Q: The target is the bleomycin resistance protein from Halobacillus, or possibly one domain of it: MQKVIPTLKISNEEKSQTFYIEGLGFRVDWEHRFEPGYPVFMQISRGEDLLYLTAHEGDCQPGGLVHILVEDVDRFYETLPQEKLEVNPPYEMIEGIRMLSITDPDGNELRFMNMKK

The starting design is a 70-residue minibinder: GDVKVDLSSKTAAILSFKPTVSLKKIARITDEVIEEYGLEVEASSVDLVPFKAPDGENKKKYRVILFLKN

In silico complex, binder last:
């Protein structure tokens, strides 16, 4: 399905895994290092949505932005560990468009939204 | 050797090469790995990746991702 895989810059692997895996419900599909102890490059997914997370300075810079469409953003919000993530409730962006915005440990922003129903 | 192969995942095979290996040789070795391990590849990518090693030294490596069919 997805033909574009966004890449986001990370620095602290433990904090990033806590945020994406334990917080947002992604799973780790695979990870790679050129040598043991070297920076990680990893693929994570949630459903059919894939992302790359990279610690390599040469891949990209922090502060990326991605939009992720979900069927029901309010239900998605209810599944989150809201206090631990410090996430605000979804809000109505424009008529019928609900959005939840959250920022990862490196300043990358994820915007979850659903279409009008 | 010229290649390091990571087959720990069922959805991707990752190959890495020194930056001095030619792209022609990378392609040939990648084909040999695909045949040797019987991989069913849907797509592939190659990137020359600059990074900083733990000792602070600037390094670069080729990273080849083979996306495997399920």
């Amino acid at each position: 399905m997805q033909k574009v895989i966004p890449t986001l810059k990370i620095s602290n692997e433990e904090k990033s895994q806590t945020f994406y895996i334990e917080g947002l419900g992604f799973r780790v599909d695979w990870e790679h290092r050129f040598e043991p102890g070297y920076p990680v490059f990893m693929q994570i997914s949630r459903g059919e949505d894939l992302l790359y997370l990279t610690a390599h300075e040469g891949d990209c810079q922090p502060g990326g932005l991605v939009h992720i469409l979900v069927e029901d953003v309010d239900r998605f919000y209810e599944t989150l560990p809201q206090e631990k993530l410090e996430v605000n409730p979804p809000y109505e962006m424009i008529e019928g468009i609900r959005m939840l915005s959250i920022t990862d440990p490196d300043g990358n922003e994820l915007r979850f939204m659903n279409m009008k129903k | 050797g010229d290649v390091k192969v990571d087959l720990s995942s069922k959805t991707a095979a990752i190959l890495s090469f020194k930056p001095t290996v030619s792209l022609k040789k990378i392609a040939r070795i990648t084909d040999e790995v695909i045949e040797e391990y019987g991989l069913e590849v849907e797509a592939s990518s190659v990137d020359l990746v600059p990074f900083k090693a733990p000792d602070g030294e600037n390094k670069k490596k080729y990273r080849v991702i083979l996306f495997l069919k399920n």

How does it sit on the target?

A: All structures and binding effects here are computational predictions, with no experimental measurements behind them. The binder lays a sheet of four strands against the target. Its first two strands cover the target's W30 and H32 and reach the loop residue F34. The third and fourth also meet F34, along with the target's Y38, P39, F41 and the loop from H56 to D59.

Q: The first round tries T11N, in a binder loop. True or false: it is predicted to outperform the starting design.

A: False, it is predicted to underperform. T11 only grazes the target's W30, and the variant has no reliable pose, so contacts do not explain the loss.

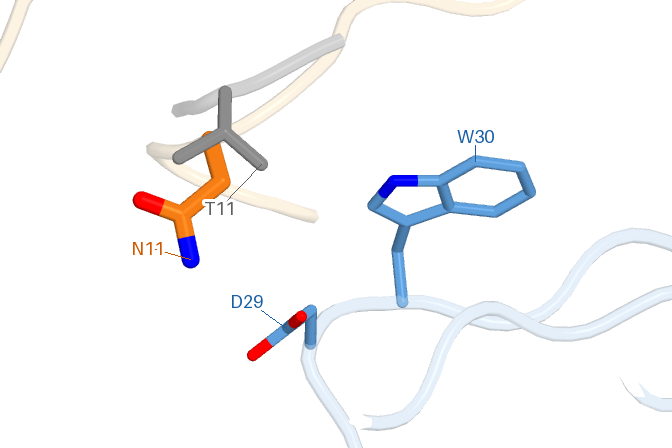
T11N near the target's D29 and W30, with the old side chain gray, the new one orange and target residues blue. In every panel, a dashed line is a polar contact in that particular model; a bond that most other predictions lack is treated as absent in the text.

Q: Is S9V, in the binder's first strand, predicted to strengthen or weaken binding?

A: Predicted to weaken it. S9 rests against the target's W30, while the valine variant cannot be placed with confidence. A branched side chain may be too bulky beside that ring.

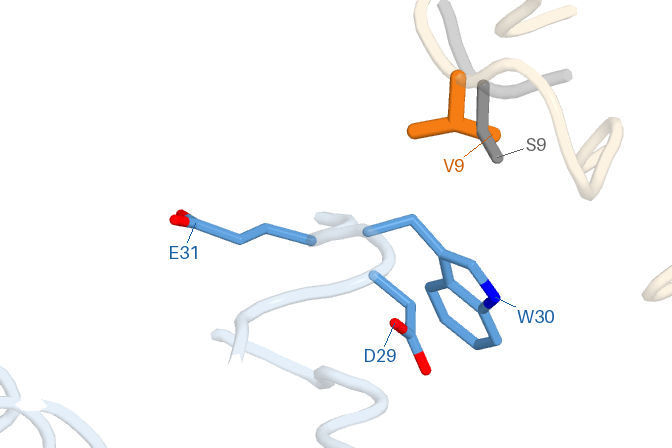
S9V with the target's D29, W30 and E31.

Q: Does S16V, in the second strand, hurt predicted binding?

A: Yes, it hurts. S16 lies against the target's F34, and with valine the binding arrangement becomes uncertain. Valine usually suits both strands and aromatic neighbors, so the trouble may be a lack of room.

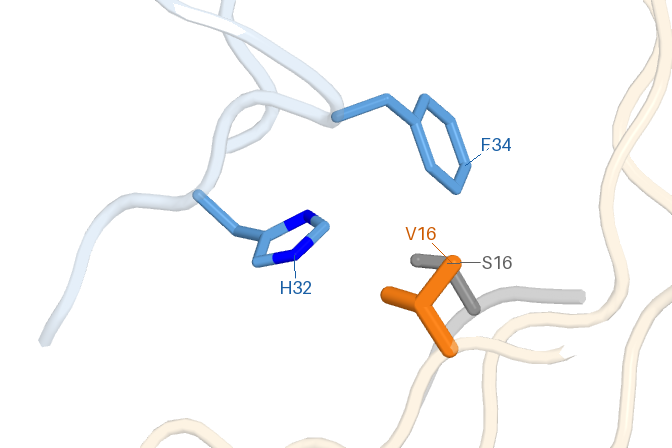
S16V with the target's H32 and F34.

Q: How does F51K, in the third strand, fare against the starting design?

A: It fares worse in the prediction. The binder's F51 nestles among the target's F34, Y38, P39 and H56. No dependable pose emerges for lysine, but a flexible, charged chain is probably a poor substitute for a flat ring among other rings.

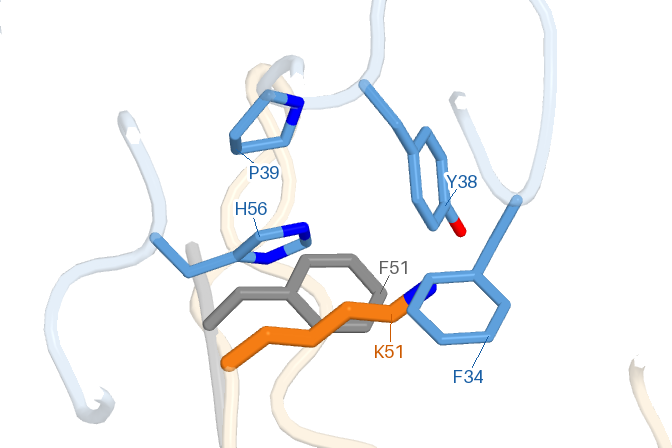
F51K with the target's F34, Y38, P39 and H56.

Q: How would you rate A53K, further along that strand?

A: Most likely harmful to predicted binding. A53 sits against the target's Y38, and the variant's position on the target is unclear. A close fit made by a methyl group may not accommodate a long lysine.

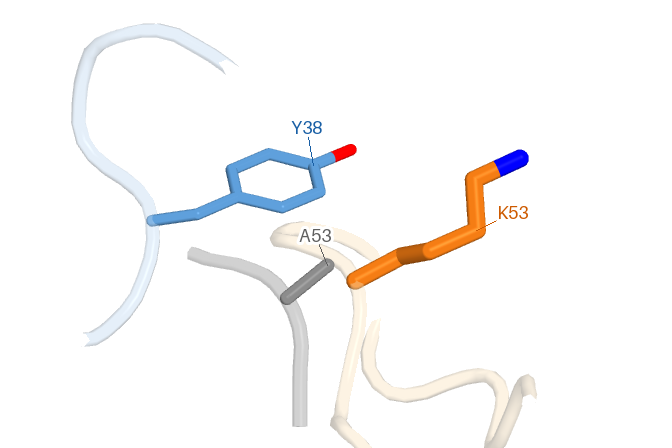
A53K with the target's Y38.

Q: True or false: R63Y, in the fourth strand, is expected to beat the starting design.

A: False, it is expected to fall far short. R63 leans on the target's F34 and F41 and forms a salt bridge with its D59. The variant has no trustworthy pose, but tyrosine cannot supply the positive charge for that bridge.

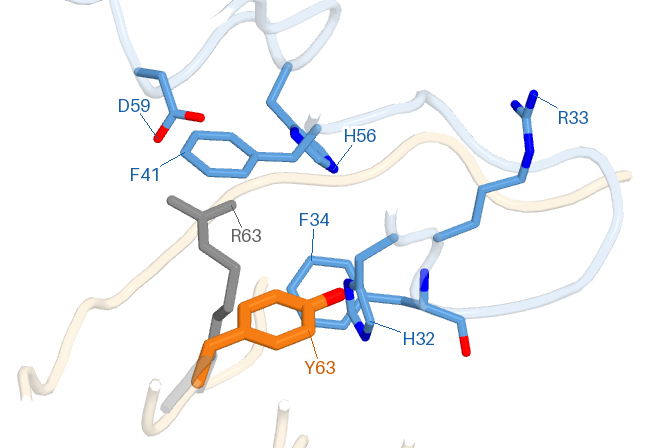
R63Y, laid onto the earlier design's pose, with the target's H32, R33, F34, F41, H56 and D59.

Q: Would R63E strengthen or weaken binding?

A: It is predicted to weaken it greatly, again with no clear pose. Glutamate is shorter than arginine and would bring a negative charge toward the target's D59. Both replacements suggest that this site needs arginine's combination of reach and positive charge.

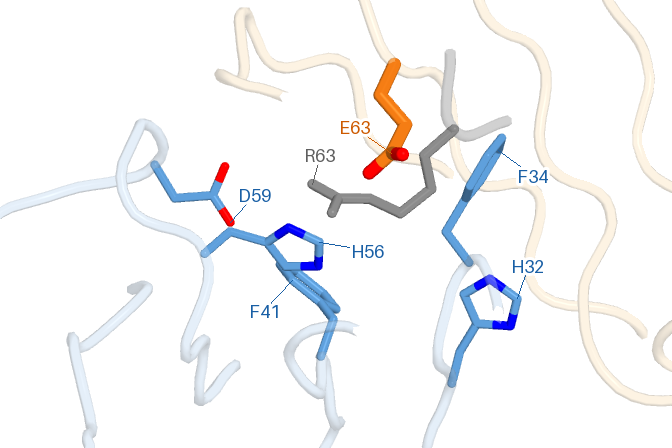
R63E with the target's H32, F34, F41, H56 and D59.

Q: Back in the second strand, does S16A hurt?

A: No, predicted binding is essentially unchanged, so S16 stays. Alanine touches the target's F34 just as serine does. Taken with the valine result, this suggests that small size matters here and the hydroxyl is dispensable.

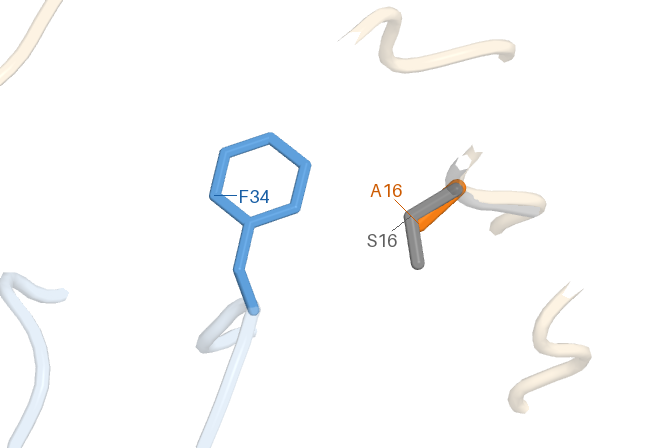
S16A with the target's F34.

Q: How does P50K, in the third strand, fare?

A: It fares far better in the prediction and becomes the current lead. P50 packs against the target's G58 and shares a backbone hydrogen bond with it. K50 keeps the bond and loses the packing, so its contacts do not account for the gain. Proline constrains the backbone and lacks an amide hydrogen, and removing it may let the strand settle better.

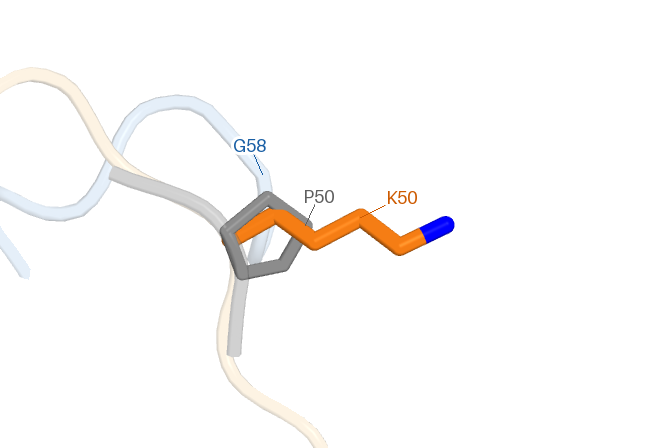
P50K with the target's G58.

Q: How would you rate adding S8V, in the first strand?

A: Beneficial, going by the prediction, and the current lead now carries both S8V and P50K. S8 has no lasting contact with the target, whereas V8 packs against its W30 and H32, plausibly giving those rings a nonpolar partner. Elsewhere, the binder's D6 gains a hydrogen bond to H32 and its I65 meets F41, though its K4 loses a salt bridge with the target's E35.

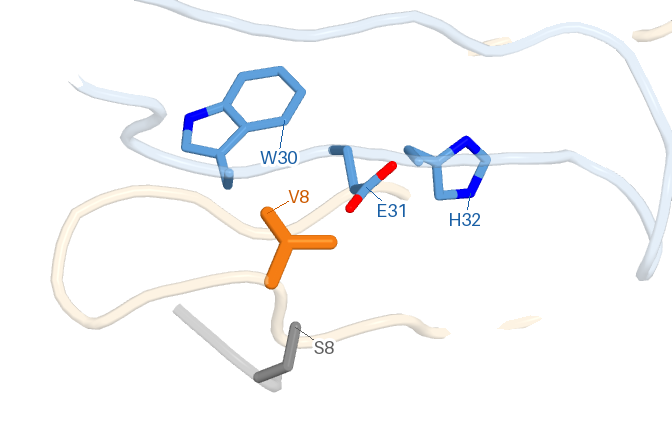
S8V with the target's W30, E31 and H32.

Q: True or false: F51N is predicted to outperform the current lead.

A: False, it is predicted to do far worse. Asparagine still touches the target's F34 and Y38 and forms a hydrogen bond to H56, but it no longer reaches P39. The polar bond apparently cannot make up for phenylalanine's broad packing surface.

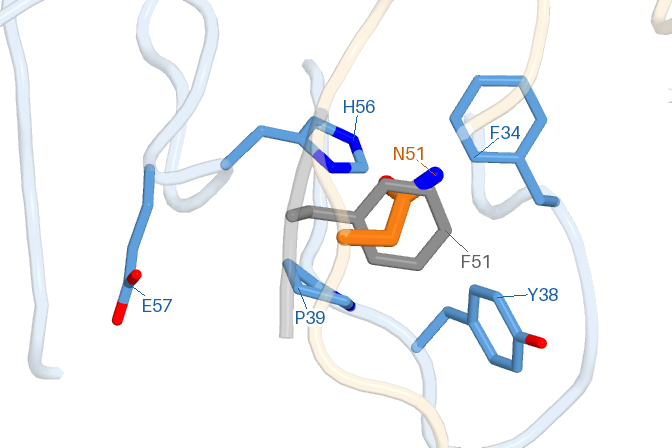
F51N with the target's F34, Y38, P39, H56 and E57.

Q: Is D6K, in the first strand, expected to strengthen or weaken binding?

A: Expected to weaken it. D6 packs against the target's H32 and forms a hydrogen bond with it, while K6 finds no steady partner. The binder's V8 also loses H32, and its K4 loses a hydrogen bond to the backbone of F34. K4 regains the E35 salt bridge and the binder's S16 bonds to H32, but these seem insufficient. A short hydrogen-bond acceptor appears to suit the histidine better.

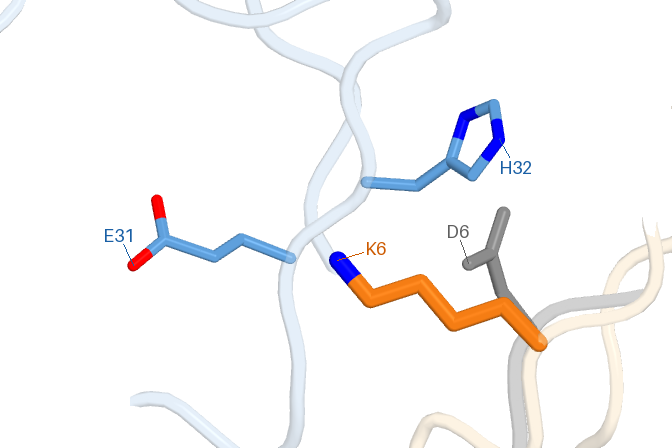
D6K with the target's E31 and H32.

Q: Does K50R hurt?

A: No, computed binding is about the same, and K50 stays. Arginine keeps the backbone hydrogen bond to the target's G58, as expected for a bond that involves no side chain. The binder's K59 picks up contact with the target's Y38, to no evident benefit.

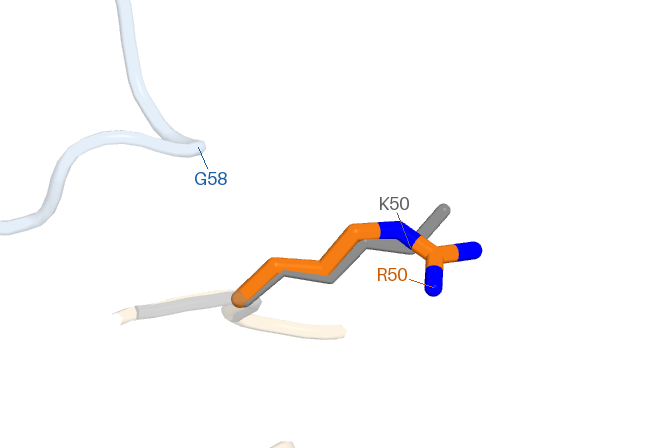
K50R with the target's G58.

Q: How does E42K, in the third strand, compare with the current lead?

A: It fares about equally in the prediction and is not kept. Glutamate and lysine both just brush the target's M1, so charge seems to matter little at this edge of the interface.

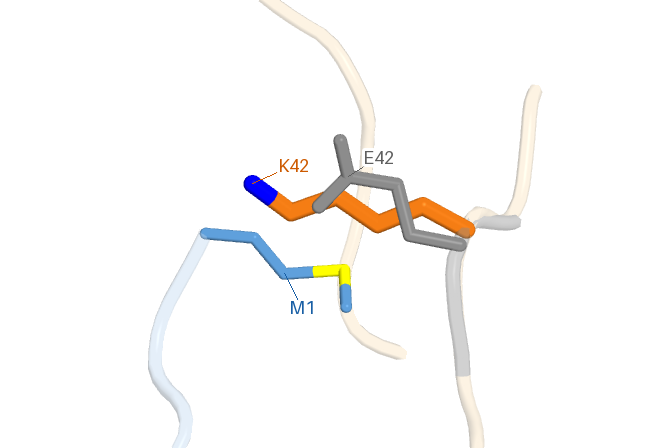
E42K with the target's M1.

Q: And how would you rate E42V?

A: Most likely neutral for predicted binding, so E42 remains. Valine does pack against the target's M1, where glutamate hardly reaches it. The end of a chain is often mobile, which may be why the closer contact adds nothing noticeable.

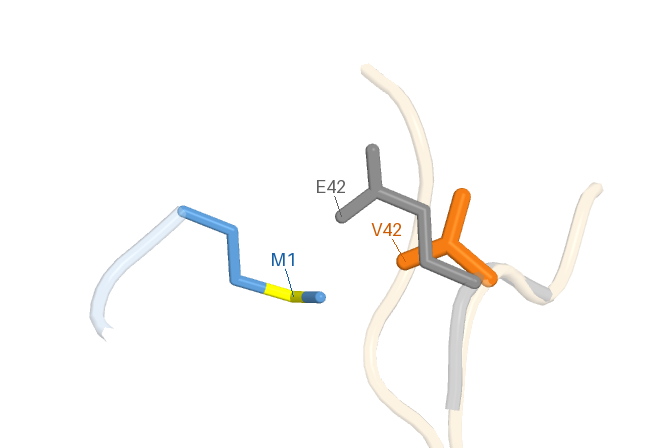
E42V with the target's M1.

Q: True or false: F51I is expected to beat the current lead.

A: False, it is expected to trail far behind. Isoleucine keeps contact with the target's F34, Y38 and H56 but, like asparagine, misses P39. The binder's K50 also loses its backbone bond to G58, while its K59 gains a hydrogen bond to Y38. Being hydrophobic seems insufficient here, and the ring's size and flat shape probably matter.

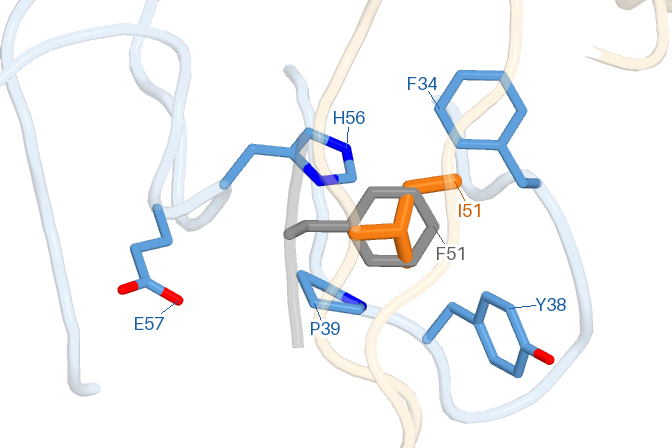
F51I with the target's F34, Y38, P39, H56 and E57.

Q: Is V49W, in the same strand, predicted to strengthen or weaken binding?

A: Predicted to weaken it sharply. V49 fits against the target's F34 and H56, and the tryptophan variant yields no convincing pose. Its large double ring probably overfills the space.

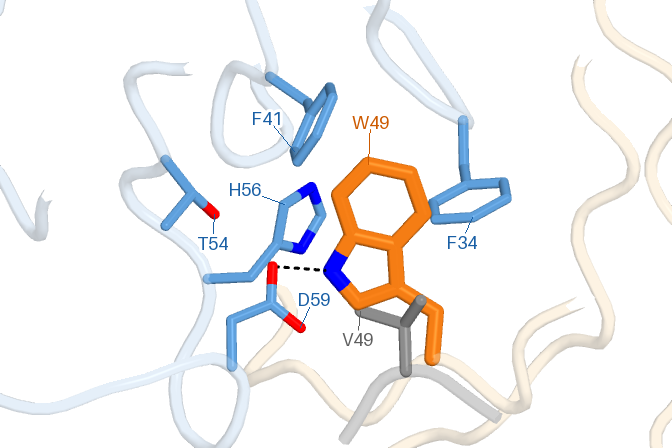
V49W with the target's F34, F41, T54, H56 and D59.

Q: Does K50I hurt?

A: No, predicted binding is essentially unchanged, and K50 is retained. Isoleucine preserves the backbone bond to the target's G58. Since lysine, arginine and isoleucine perform alike, the earlier gain probably comes from losing proline rather than adding a positive charge.

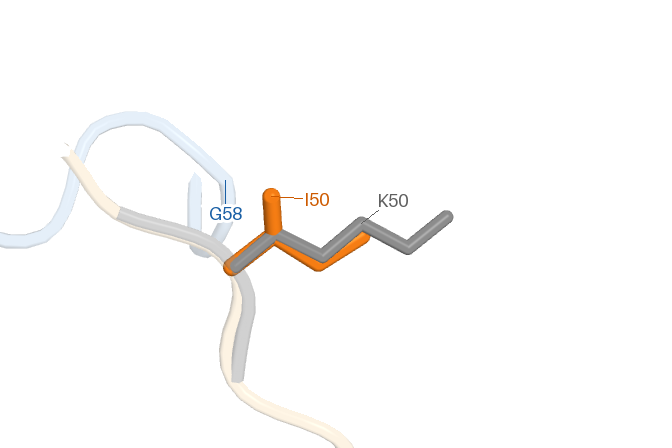
K50I with the target's G58.

Q: Which design is best overall?

A: The one carrying S8V and P50K, which has a confidently modelled interface and is predicted to bind far better than the start: GDVKVDLVSKTAAILSFKPTVSLKKIARITDEVIEEYGLEVEASSVDLVKFKAPDGENKKKYRVILFLKN

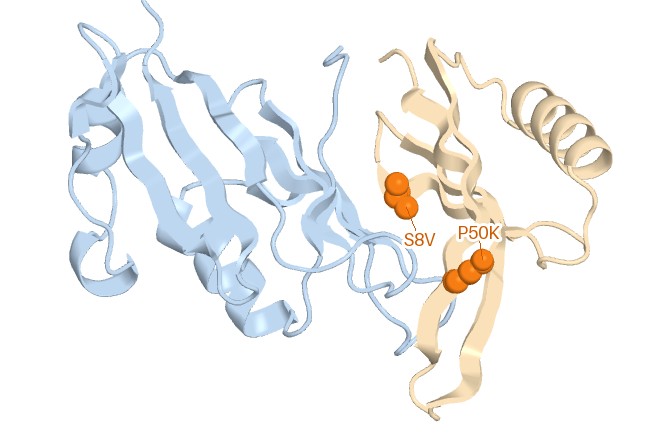
The final complex, with the target pale blue, the binder pale orange and the side chains changed from the start as orange spheres.

Q: What does this target want from a binder?

A: The predictions favor a sheet that fits closely against the target's aromatic rings. On the binder, they favor phenylalanine at 51 among the target's F34, Y38, P39 and H56, and arginine at 63 to lie against F34 and F41 while pairing with D59. Replacing either carries some of the largest predicted losses. Valine at binder position 8 covers the target's W30 and H32, and aspartate at 6 gives H32 a hydrogen-bond partner.

Binder position 50 needs to keep its backbone bond to the target's G58, and does about equally well with lysine, arginine or isoleucine. Position 42 is also tolerant. Snug sites favor compact side chains: serine at 9, serine or alanine at 16, valine at 49 and alanine at 53. The predictions argue against added bulk at those sites, proline at 50, lysine at 6 and asparagine in place of the loop's T11.